The target is a thioesterase superfamily protein from Sphingobacteriaceae, possibly a single domain of it, and the binder is a 72-residue minibinder.

Target sequence: MAPNIANFKYFTPIHIRFSDMDAFGHVNNAVYLTYFEIARGDYWRHIIQWDWDEMGIILGRSEIDYKKPITLDDEIKCYVRTSRVGNSSFDVEYILMRVKDEKEEVCTTGKTVCISYDYKAGKSSPIPKAQRKRMIDYDEPKLIMNS

Starting binder sequence: MRERYRVILPDPLEGVDREELIERALDELEALRDPYIPHAEFELGNYRFRAYAYEWRGEPRLNIVLVEELPR

Structure prediction before any mutation:
């Protein structure tokens, strides 16, 4: 099922670098995780307003579906949303969209499983209430009971 | 400022004029108060849109996405 872009309210333009290319002129598959990290970081800073002094985040899993290769001259945007929220865990989904003429096309989709983590206690901890509310209000994610 | 945007638009929709859509999107984006919310949503015709203004390699872009068709 193709992703519904209307559900993704936030994106970050991605600067494709020459050093990102593999020998075939395509973005190296591992570099896509860096693009996700860039967009995710902007989104957490600006929309979720994650307070790193209060709570950390660790990643448990990353998934990437490479649909169309990305090349050096491509105009790329990385769309980001929180798609699922449990007690301590939440999923972030990504779309790398290529701008072509006046239109957009999907190049890549991805997901990361994120875990709210209390570094002082050394264990997972509930998503702080303020950030949980911002995730819900902004992205209307699927809510998971008793996680 | 408006004459410098390169546009990214949804497919043409019956009852929605291209120039009116662009002008409305720019008006809504100029009215934004929150520096952290990068988009504006608005209704035109029977549709809801979301508009973004951003730069890519120093060039201003206006991106308008169809969000949904409104119930009658």
């Amino acid at each position: 099922m193709a992703p519904n872009i209307a559900n993704f309210k936030y994106f970050t333009p991605i600067h494709i670098r020459f050093s990102d290319m593999d020998a075939f002129g395509h973005v190296n598959n591992a570099v896509y995780l860096t693009y996700f990290e860039i967009a995710r970081g902007d989104y957490w800073r600006h929309i979720i307003q994650w307070d790193w002094d209060e709570m950390g985040i660790i990643l448990g899993r990353s998934e990437i579906d490479y649909k169309k290769p990305i090349t050096l001259d491509d105009e790329i945007k990385c769309y980001v949303r929180t798609s699922r929220v449990g007690n301590s865990s939440f999923d972030v989904e990504y779309i790398l969209m290529r701008v072509k003429d006046e239109k957009e096309e999907v190049c890549t989709t991805g997901k990361t499983v994120c875990i709210s983590y209390d570094y002082k206690a050394g264990k997972s901890s509930p998503i702080p209430k303020a950030q949980r509310k911002r995730m819900i209000d902004y992205d209307e994610p699927k809510l998971i009971m008793n996680s | 400022m408006r004459e410098r945007y390169r546009v990214i638009l949804p497919d043409p929709l019956e009852g929605v004029d291209r120039e009116e859509l662009i002008e409305r999107a720019l008006d809504e984006l100029e009215a934004l108060r929150d520096p952290y919310i990068p988009h504006a949503e608005f209704e035109l015709g029977n549709y809801r849109f979301r508009a973004y203004a951003y730069e890519w390699r120093g060039e201003p872009r206006l991106n308008i996405v169809l969000v949904e068709e409104l119930p009658r």

All structures here are models, and every effect on binding is a computed estimate that has not been tested by experiment.

## Variant 1: N63Q

N63Q, in the binder's fourth strand, leaves the score about level. The asparagine hydrogen-bonds to target K77 and Y79. Glutamine, one methylene longer, keeps both bonds and reaches target E104, while binder Y54 gains a bond to target K77. These additions bring no net benefit, and the starting sequence remains the working design.

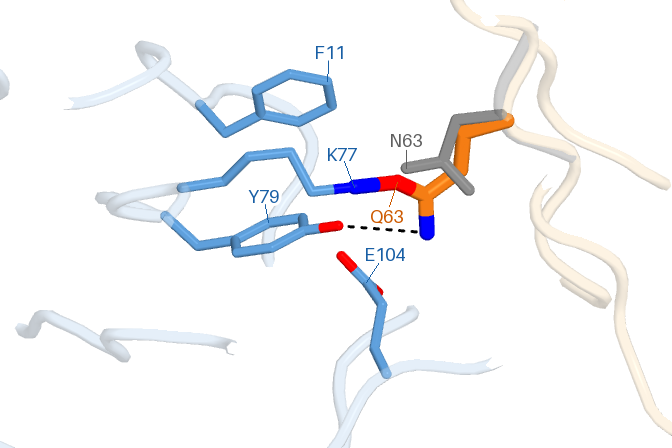
N63Q near target K77, Y79 and E104, with the old side chain in gray, the new one in orange and target residues in blue. Dashes in these pictures mark polar contacts in a single prediction; only those that persist from model to model count as bonds in the text.

## Variant 2: Y54N

With Y54N, in the binder's third strand, the modelled interface deteriorates. Tyrosine lies against target F11, P13 and K77 and hydrogen-bonds to target E75. Asparagine keeps only the contacts with F11 and P13, probably because it is too short to span the patch. Binder R57 also loses its hydrogen bond to the backbone of target L72. Y54 stays.

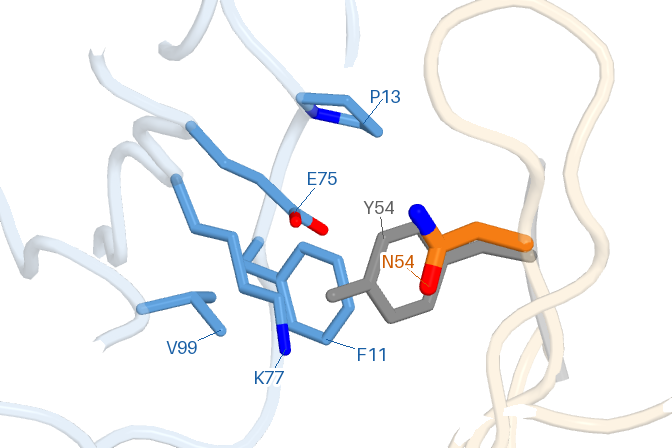
Y54N with target F11, P13, E75 and K77.

## Variant 3: W56Y

W56Y, further along the third strand, makes no appreciable difference to the score. Either ring rests on target E75. Tyrosine adds a hydrogen bond to the backbone of target D74, but binder R57 loses its bond to target L72, so gain and loss may cancel. The edit is not kept.

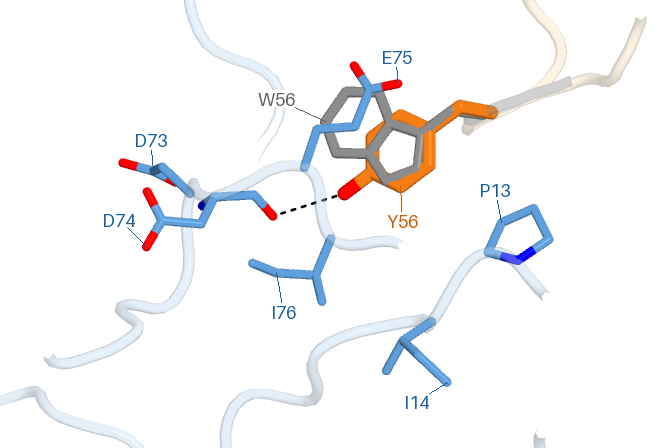
W56Y beside target D73, D74 and E75.

## Variant 4: L66M

The modelled interface is essentially unchanged by L66M, in the binder's fourth strand. Leucine only grazes target A6, and the more flexible methionine does the same. Exchanging hydrophobic side chains at the fringe appears to offer little, and L66 remains.

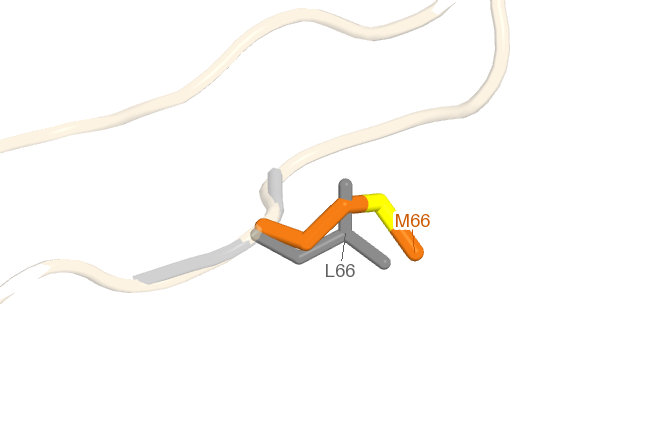
L66M, with no target residue near enough to be drawn.

## Variant 5: P12M

P12M, in the loop after the binder's first strand, scores about the same as the working design. Proline merely brushes target K103, and methionine finds no lasting partner. There seems to be little contact to lose here, and the edit is set aside.

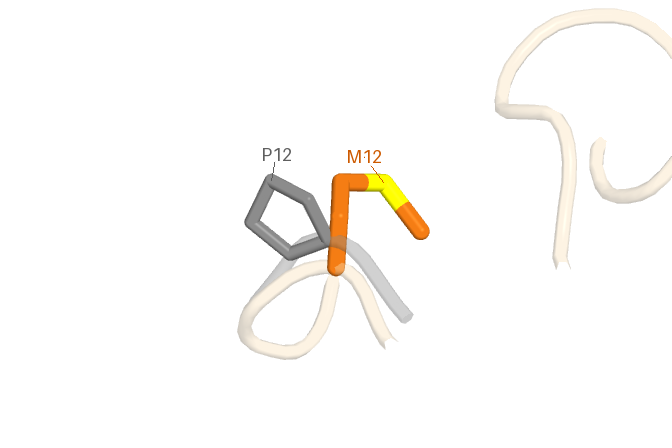
P12M, shown without target residues because none lies close enough.

## Variant 6: Y52W

Y52W, in the binder's third strand, is superior by the score. Tyrosine hydrogen-bonds to the backbone of target K9 and packs against target K9 and F11. Tryptophan preserves all of this and extends to target Y79, which suggests that its larger ring system covers this aromatic patch more fully.

Nearby, binder R50 gains a hydrogen bond to the backbone of target F8. Binder I8 loses contact with target E102, and the bonds from binder H39 to target Y138 and from binder R57 to target L72 disappear. The balance is still favorable, and this variant becomes the working design.

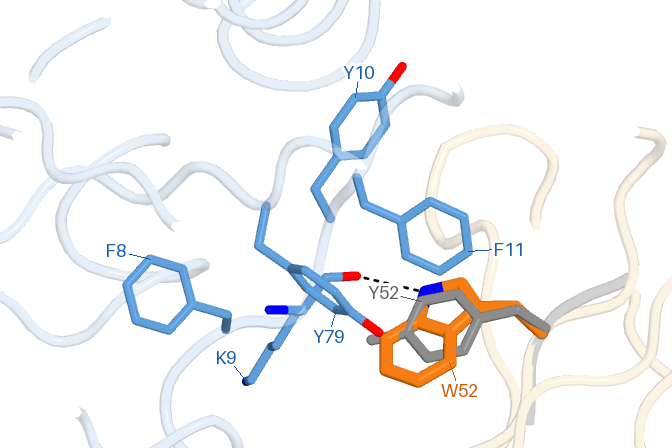
Y52W among target F8, K9, F11 and Y79.

## Variant 7: V7E

V7E, in the binder's first strand, is inferior by the score. Valine sits against target E102, whereas glutamate puts a second negative charge next to it. Repulsion in place of a simple packing contact is the likely cause. V7 is retained.

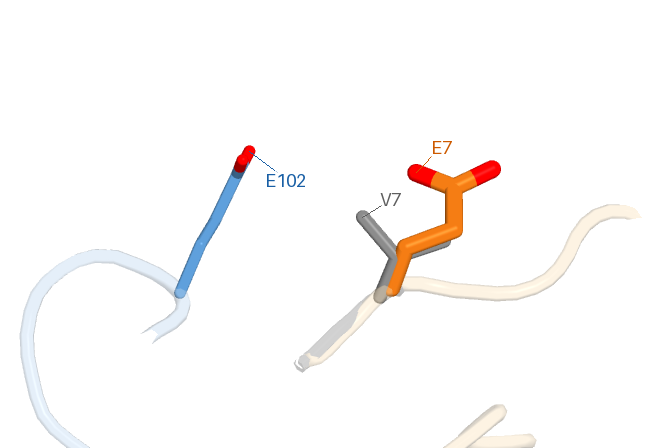
V7E next to target E102.

## Variant 8: H39I

The modelled interface deteriorates sharply with H39I, in a binder loop. In the working design, histidine packs against target K9 and Y138 and hydrogen-bonds to the K9 backbone. Isoleucine keeps only the packing with K9. Its branched, aliphatic shape may be a poor substitute for a flat ring near Y138, and the edit is discarded.

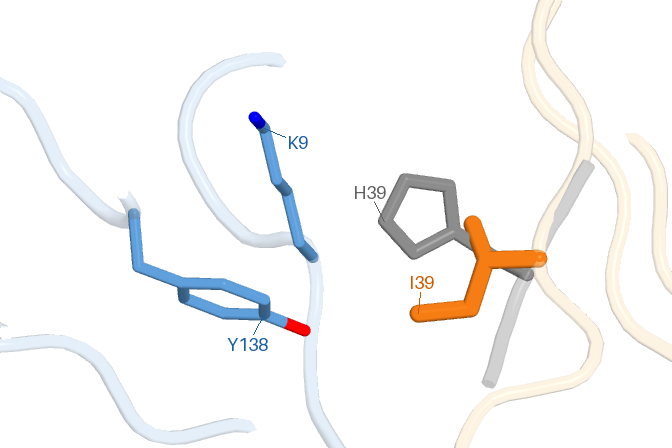
H39I with target K9 and Y138.

## Variant 9: R18M

R18M, in the binder's first helix, gives a variant that is inferior by the score. Arginine forms a salt bridge with target E102, while uncharged methionine makes no persistent target contact. Binder V7 also comes away from E102. A new contact between binder P38 and target I47 apparently cannot make up for these losses, so R18 stays.

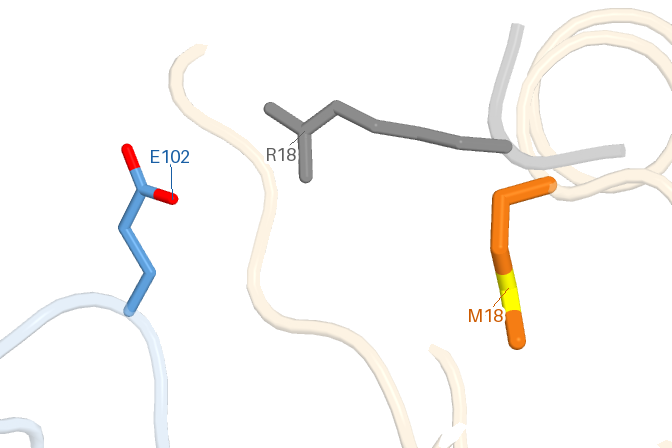
R18M and target E102.

## Variant 10: Y54I

Y54I is far inferior by the score. Of the tyrosine's contacts with target F11, P13, E75 and K77, isoleucine keeps only the one with F11, and binder N63 loses its hydrogen bond to target Y79. Isoleucine generally suits a strand, but like asparagine it seems to lack the reach this site needs. The working design keeps Y54.

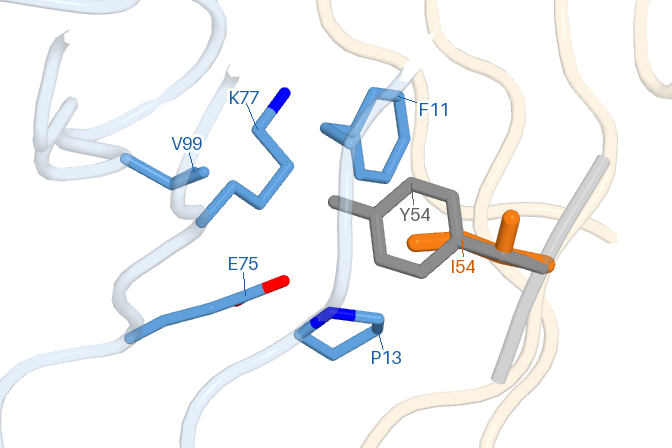
Y54I facing target F11, P13, E75 and K77.

## Variant 11: V65R

V65R, in the binder's fourth strand, leaves the score roughly where it was. Valine hardly reaches target Y79 and E104. Arginine packs against target I5 and Y79, hydrogen-bonds to Y79 and the I5 backbone, and forms a salt bridge with E104. Elsewhere, binder I8 regains contact with target E102, and binder I37 and H39 add contacts with target Y138.

However, the arginine also lies near the positively charged target K77. That repulsion, together with the cost of immobilizing a long side chain, may offset the gains. The edit is not carried forward.

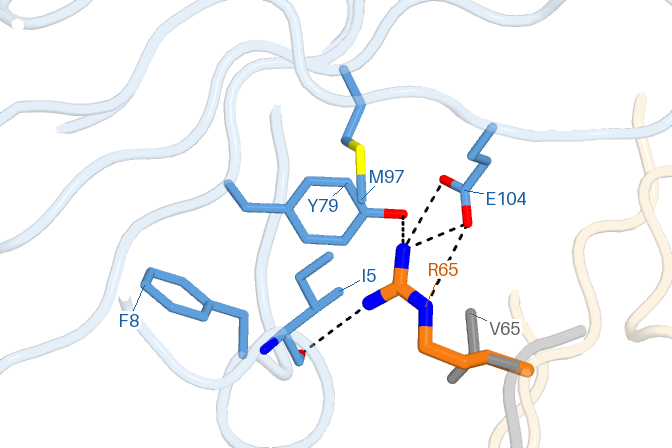
V65R among target I5, Y79 and E104.

## Variant 12: R50E

With R50E, in the binder's third strand, the modelled interface deteriorates severely. Arginine hydrogen-bonds to the backbone of target A6 and F8 and lies along target K9. The glutamate variant has no reliable placement on the target, so its contacts cannot be read. A negative charge might seem to suit K9, but glutamate cannot donate hydrogen bonds to backbone carbonyls as arginine can, which may explain the result. R50 is kept.

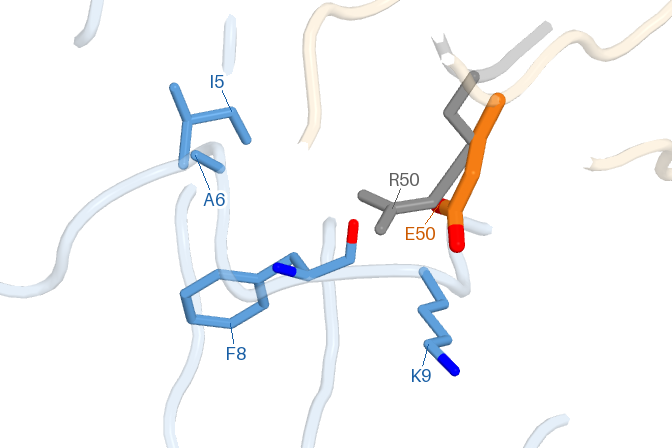
R50E near target A6, F8 and K9.

## Variant 13: N63S

The modelled interface improves with N63S. Serine keeps the asparagine's hydrogen bond to target K77 and gives up the one to target Y79, so the contacts alone do not explain the gain. Since the longer glutamine added bonds without benefit, a compact polar residue may simply fit more easily here. This variant becomes the working design, carrying Y52W and N63S.

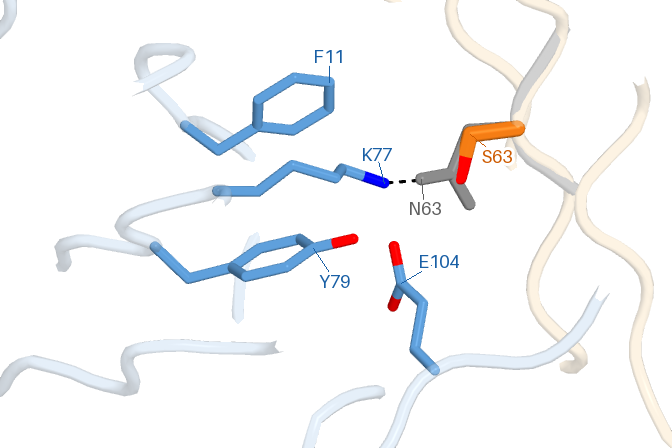
N63S with target F11, K77 and Y79.

## Variant 14: W56Y

W56Y, now made alongside W52 and S63, is again neutral by the score. Tyrosine rests on target E75 as tryptophan does, this time without a bond to target D74. Binder R61 loses its packing against E75. The two aromatic residues appear interchangeable at this position, and W56 stays.

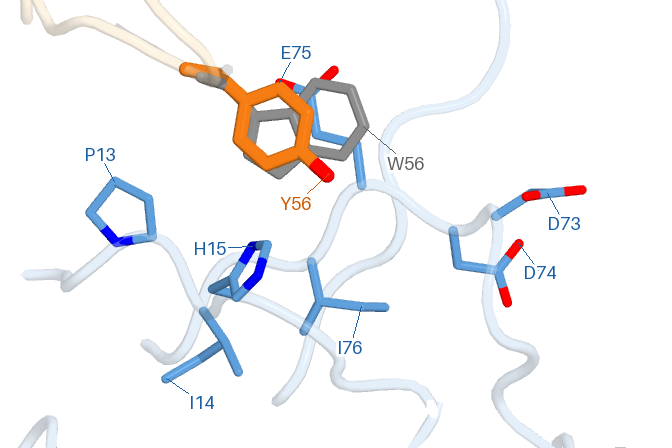
W56Y near target P13, D74 and E75.

## Variant 15: H39K

The H39K variant is inferior by the score. Lysine hydrogen-bonds to target Y138, but loses the histidine's packing against target K9 and Y138 and its bond to the K9 backbone. New contacts from binder Y36 to target Y10 and D42, and from binder I37 to target F11, do not compensate. As with isoleucine, the missing ring is a plausible cause, and the edit is dropped.

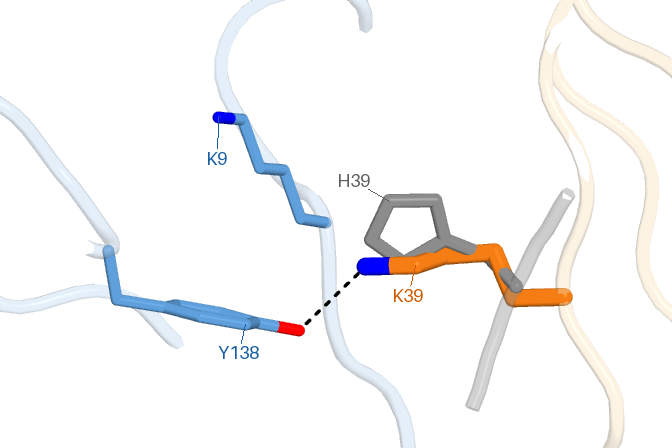
H39K beside target K9 and Y138.

## Variant 16: Y54M

Y54M makes the modelled interface deteriorate greatly. The variant cannot be positioned on the target with any certainty, so there are no new contacts to compare. Methionine is long and hydrophobic, but has neither a ring to lay on target F11, P13 and K77 nor a hydroxyl for target E75. All three replacements suggest that this combination matters, and Y54 remains.

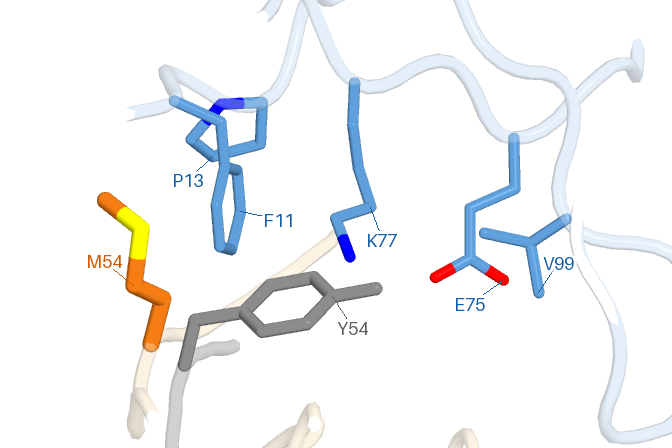
Y54M with target F11, P13, E75 and K77.

## Variant 17: E41K

E41K, in the binder's second strand, is inferior by the score. Glutamate makes only glancing contact with target K9, lysine makes no stable contact, and binder R61 loses its packing against target E75. These small changes explain little, though reversing the charge near K9 could turn a weak attraction into repulsion. E41 is retained.

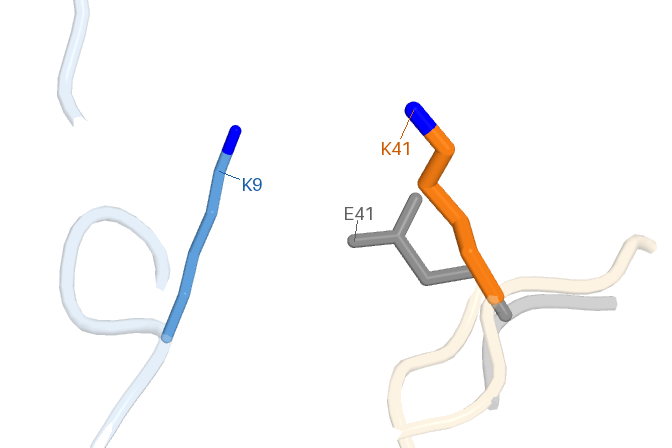
E41K near target K9.

## Variant 18: R57L

R57L, in the loop between the binder's third and fourth strands, has little effect on the score. By this stage arginine only skims target L72 and D73, and leucine has no regular partner. Binder R61 again loses its packing against target E75, evidently at little cost. Position 57 appears peripheral, and the working design is unchanged.

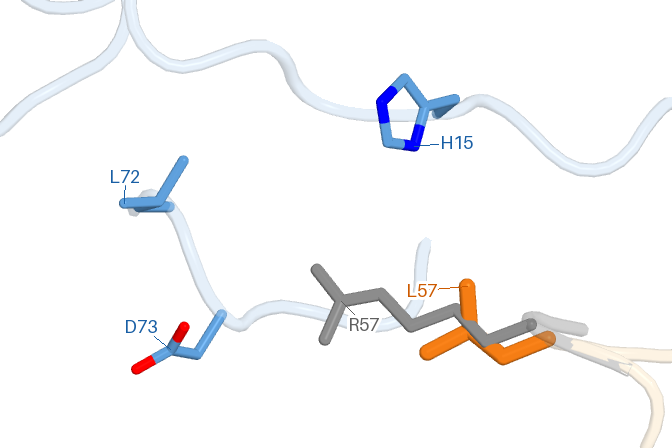
R57L near target H15, L72 and D73.

## Variant 19: H39Y

H39Y is superior by the score. Tyrosine keeps the histidine's packing against target K9 and Y138, although the hydrogen bond to the K9 backbone is lost, as is the packing of binder R61 against target E75. No new contact accounts for the gain. Set beside isoleucine and lysine, the result suggests that a flat aromatic ring matters more here than that bond, and that a larger ring fills the space better. The edit is kept.

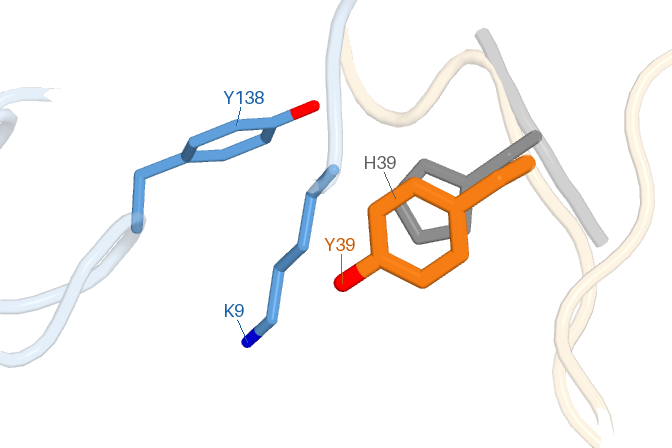
H39Y with target K9 and Y138.

## What the target wants from a binder

The best design combines H39Y, Y52W and N63S. It is far superior to the starting design by the score, and its interface is predicted with confidence.

Final binder sequence: MRERYRVILPDPLEGVDREELIERALDELEALRDPYIPYAEFELGNYRFRAWAYEWRGEPRLSIVLVEELPR

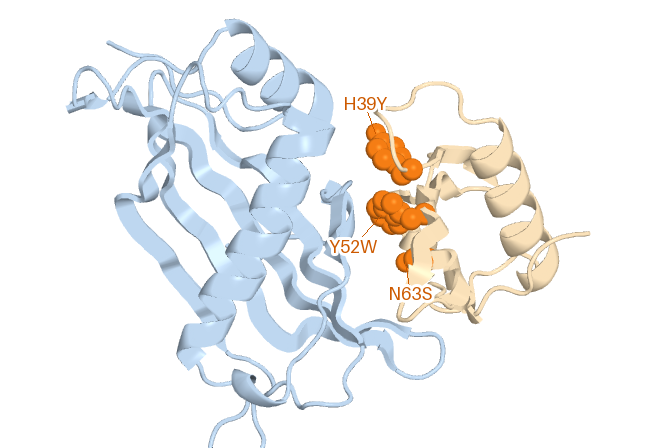
The whole final complex, with the target in pale blue, the binder in pale orange and the side chains that differ from the start as orange spheres.

The predictions favor aromatic side chains at three binder positions: tyrosine at 39 against target K9 and Y138, tryptophan at 52 across target K9, F11 and Y79, and tyrosine at 54 over target F11, P13 and K77, with a hydrogen bond to target E75. At binder position 56, either tryptophan or tyrosine serves. At binder position 63, they favor a small polar residue that still bonds to target K77.

Polar contacts surround these rings. The models favor arginine at binder position 50, for the backbone of target A6 and F8, and at 18, for target E102. Binder residues 7 to 11 also hold the target segment around E102 and K103, and binder R61 pairs with target E75, although of these only position 7 was varied.

The changes to avoid, according to the predictions, are non-aromatic residues at binder positions 39 and 54, a negative charge at 7 or 50, loss of the positive charge at 18, and a positive charge at 41. The edits tried at binder positions 12, 57, 65 and 66 make little difference, and additional contacts alone do not guarantee stronger predicted binding.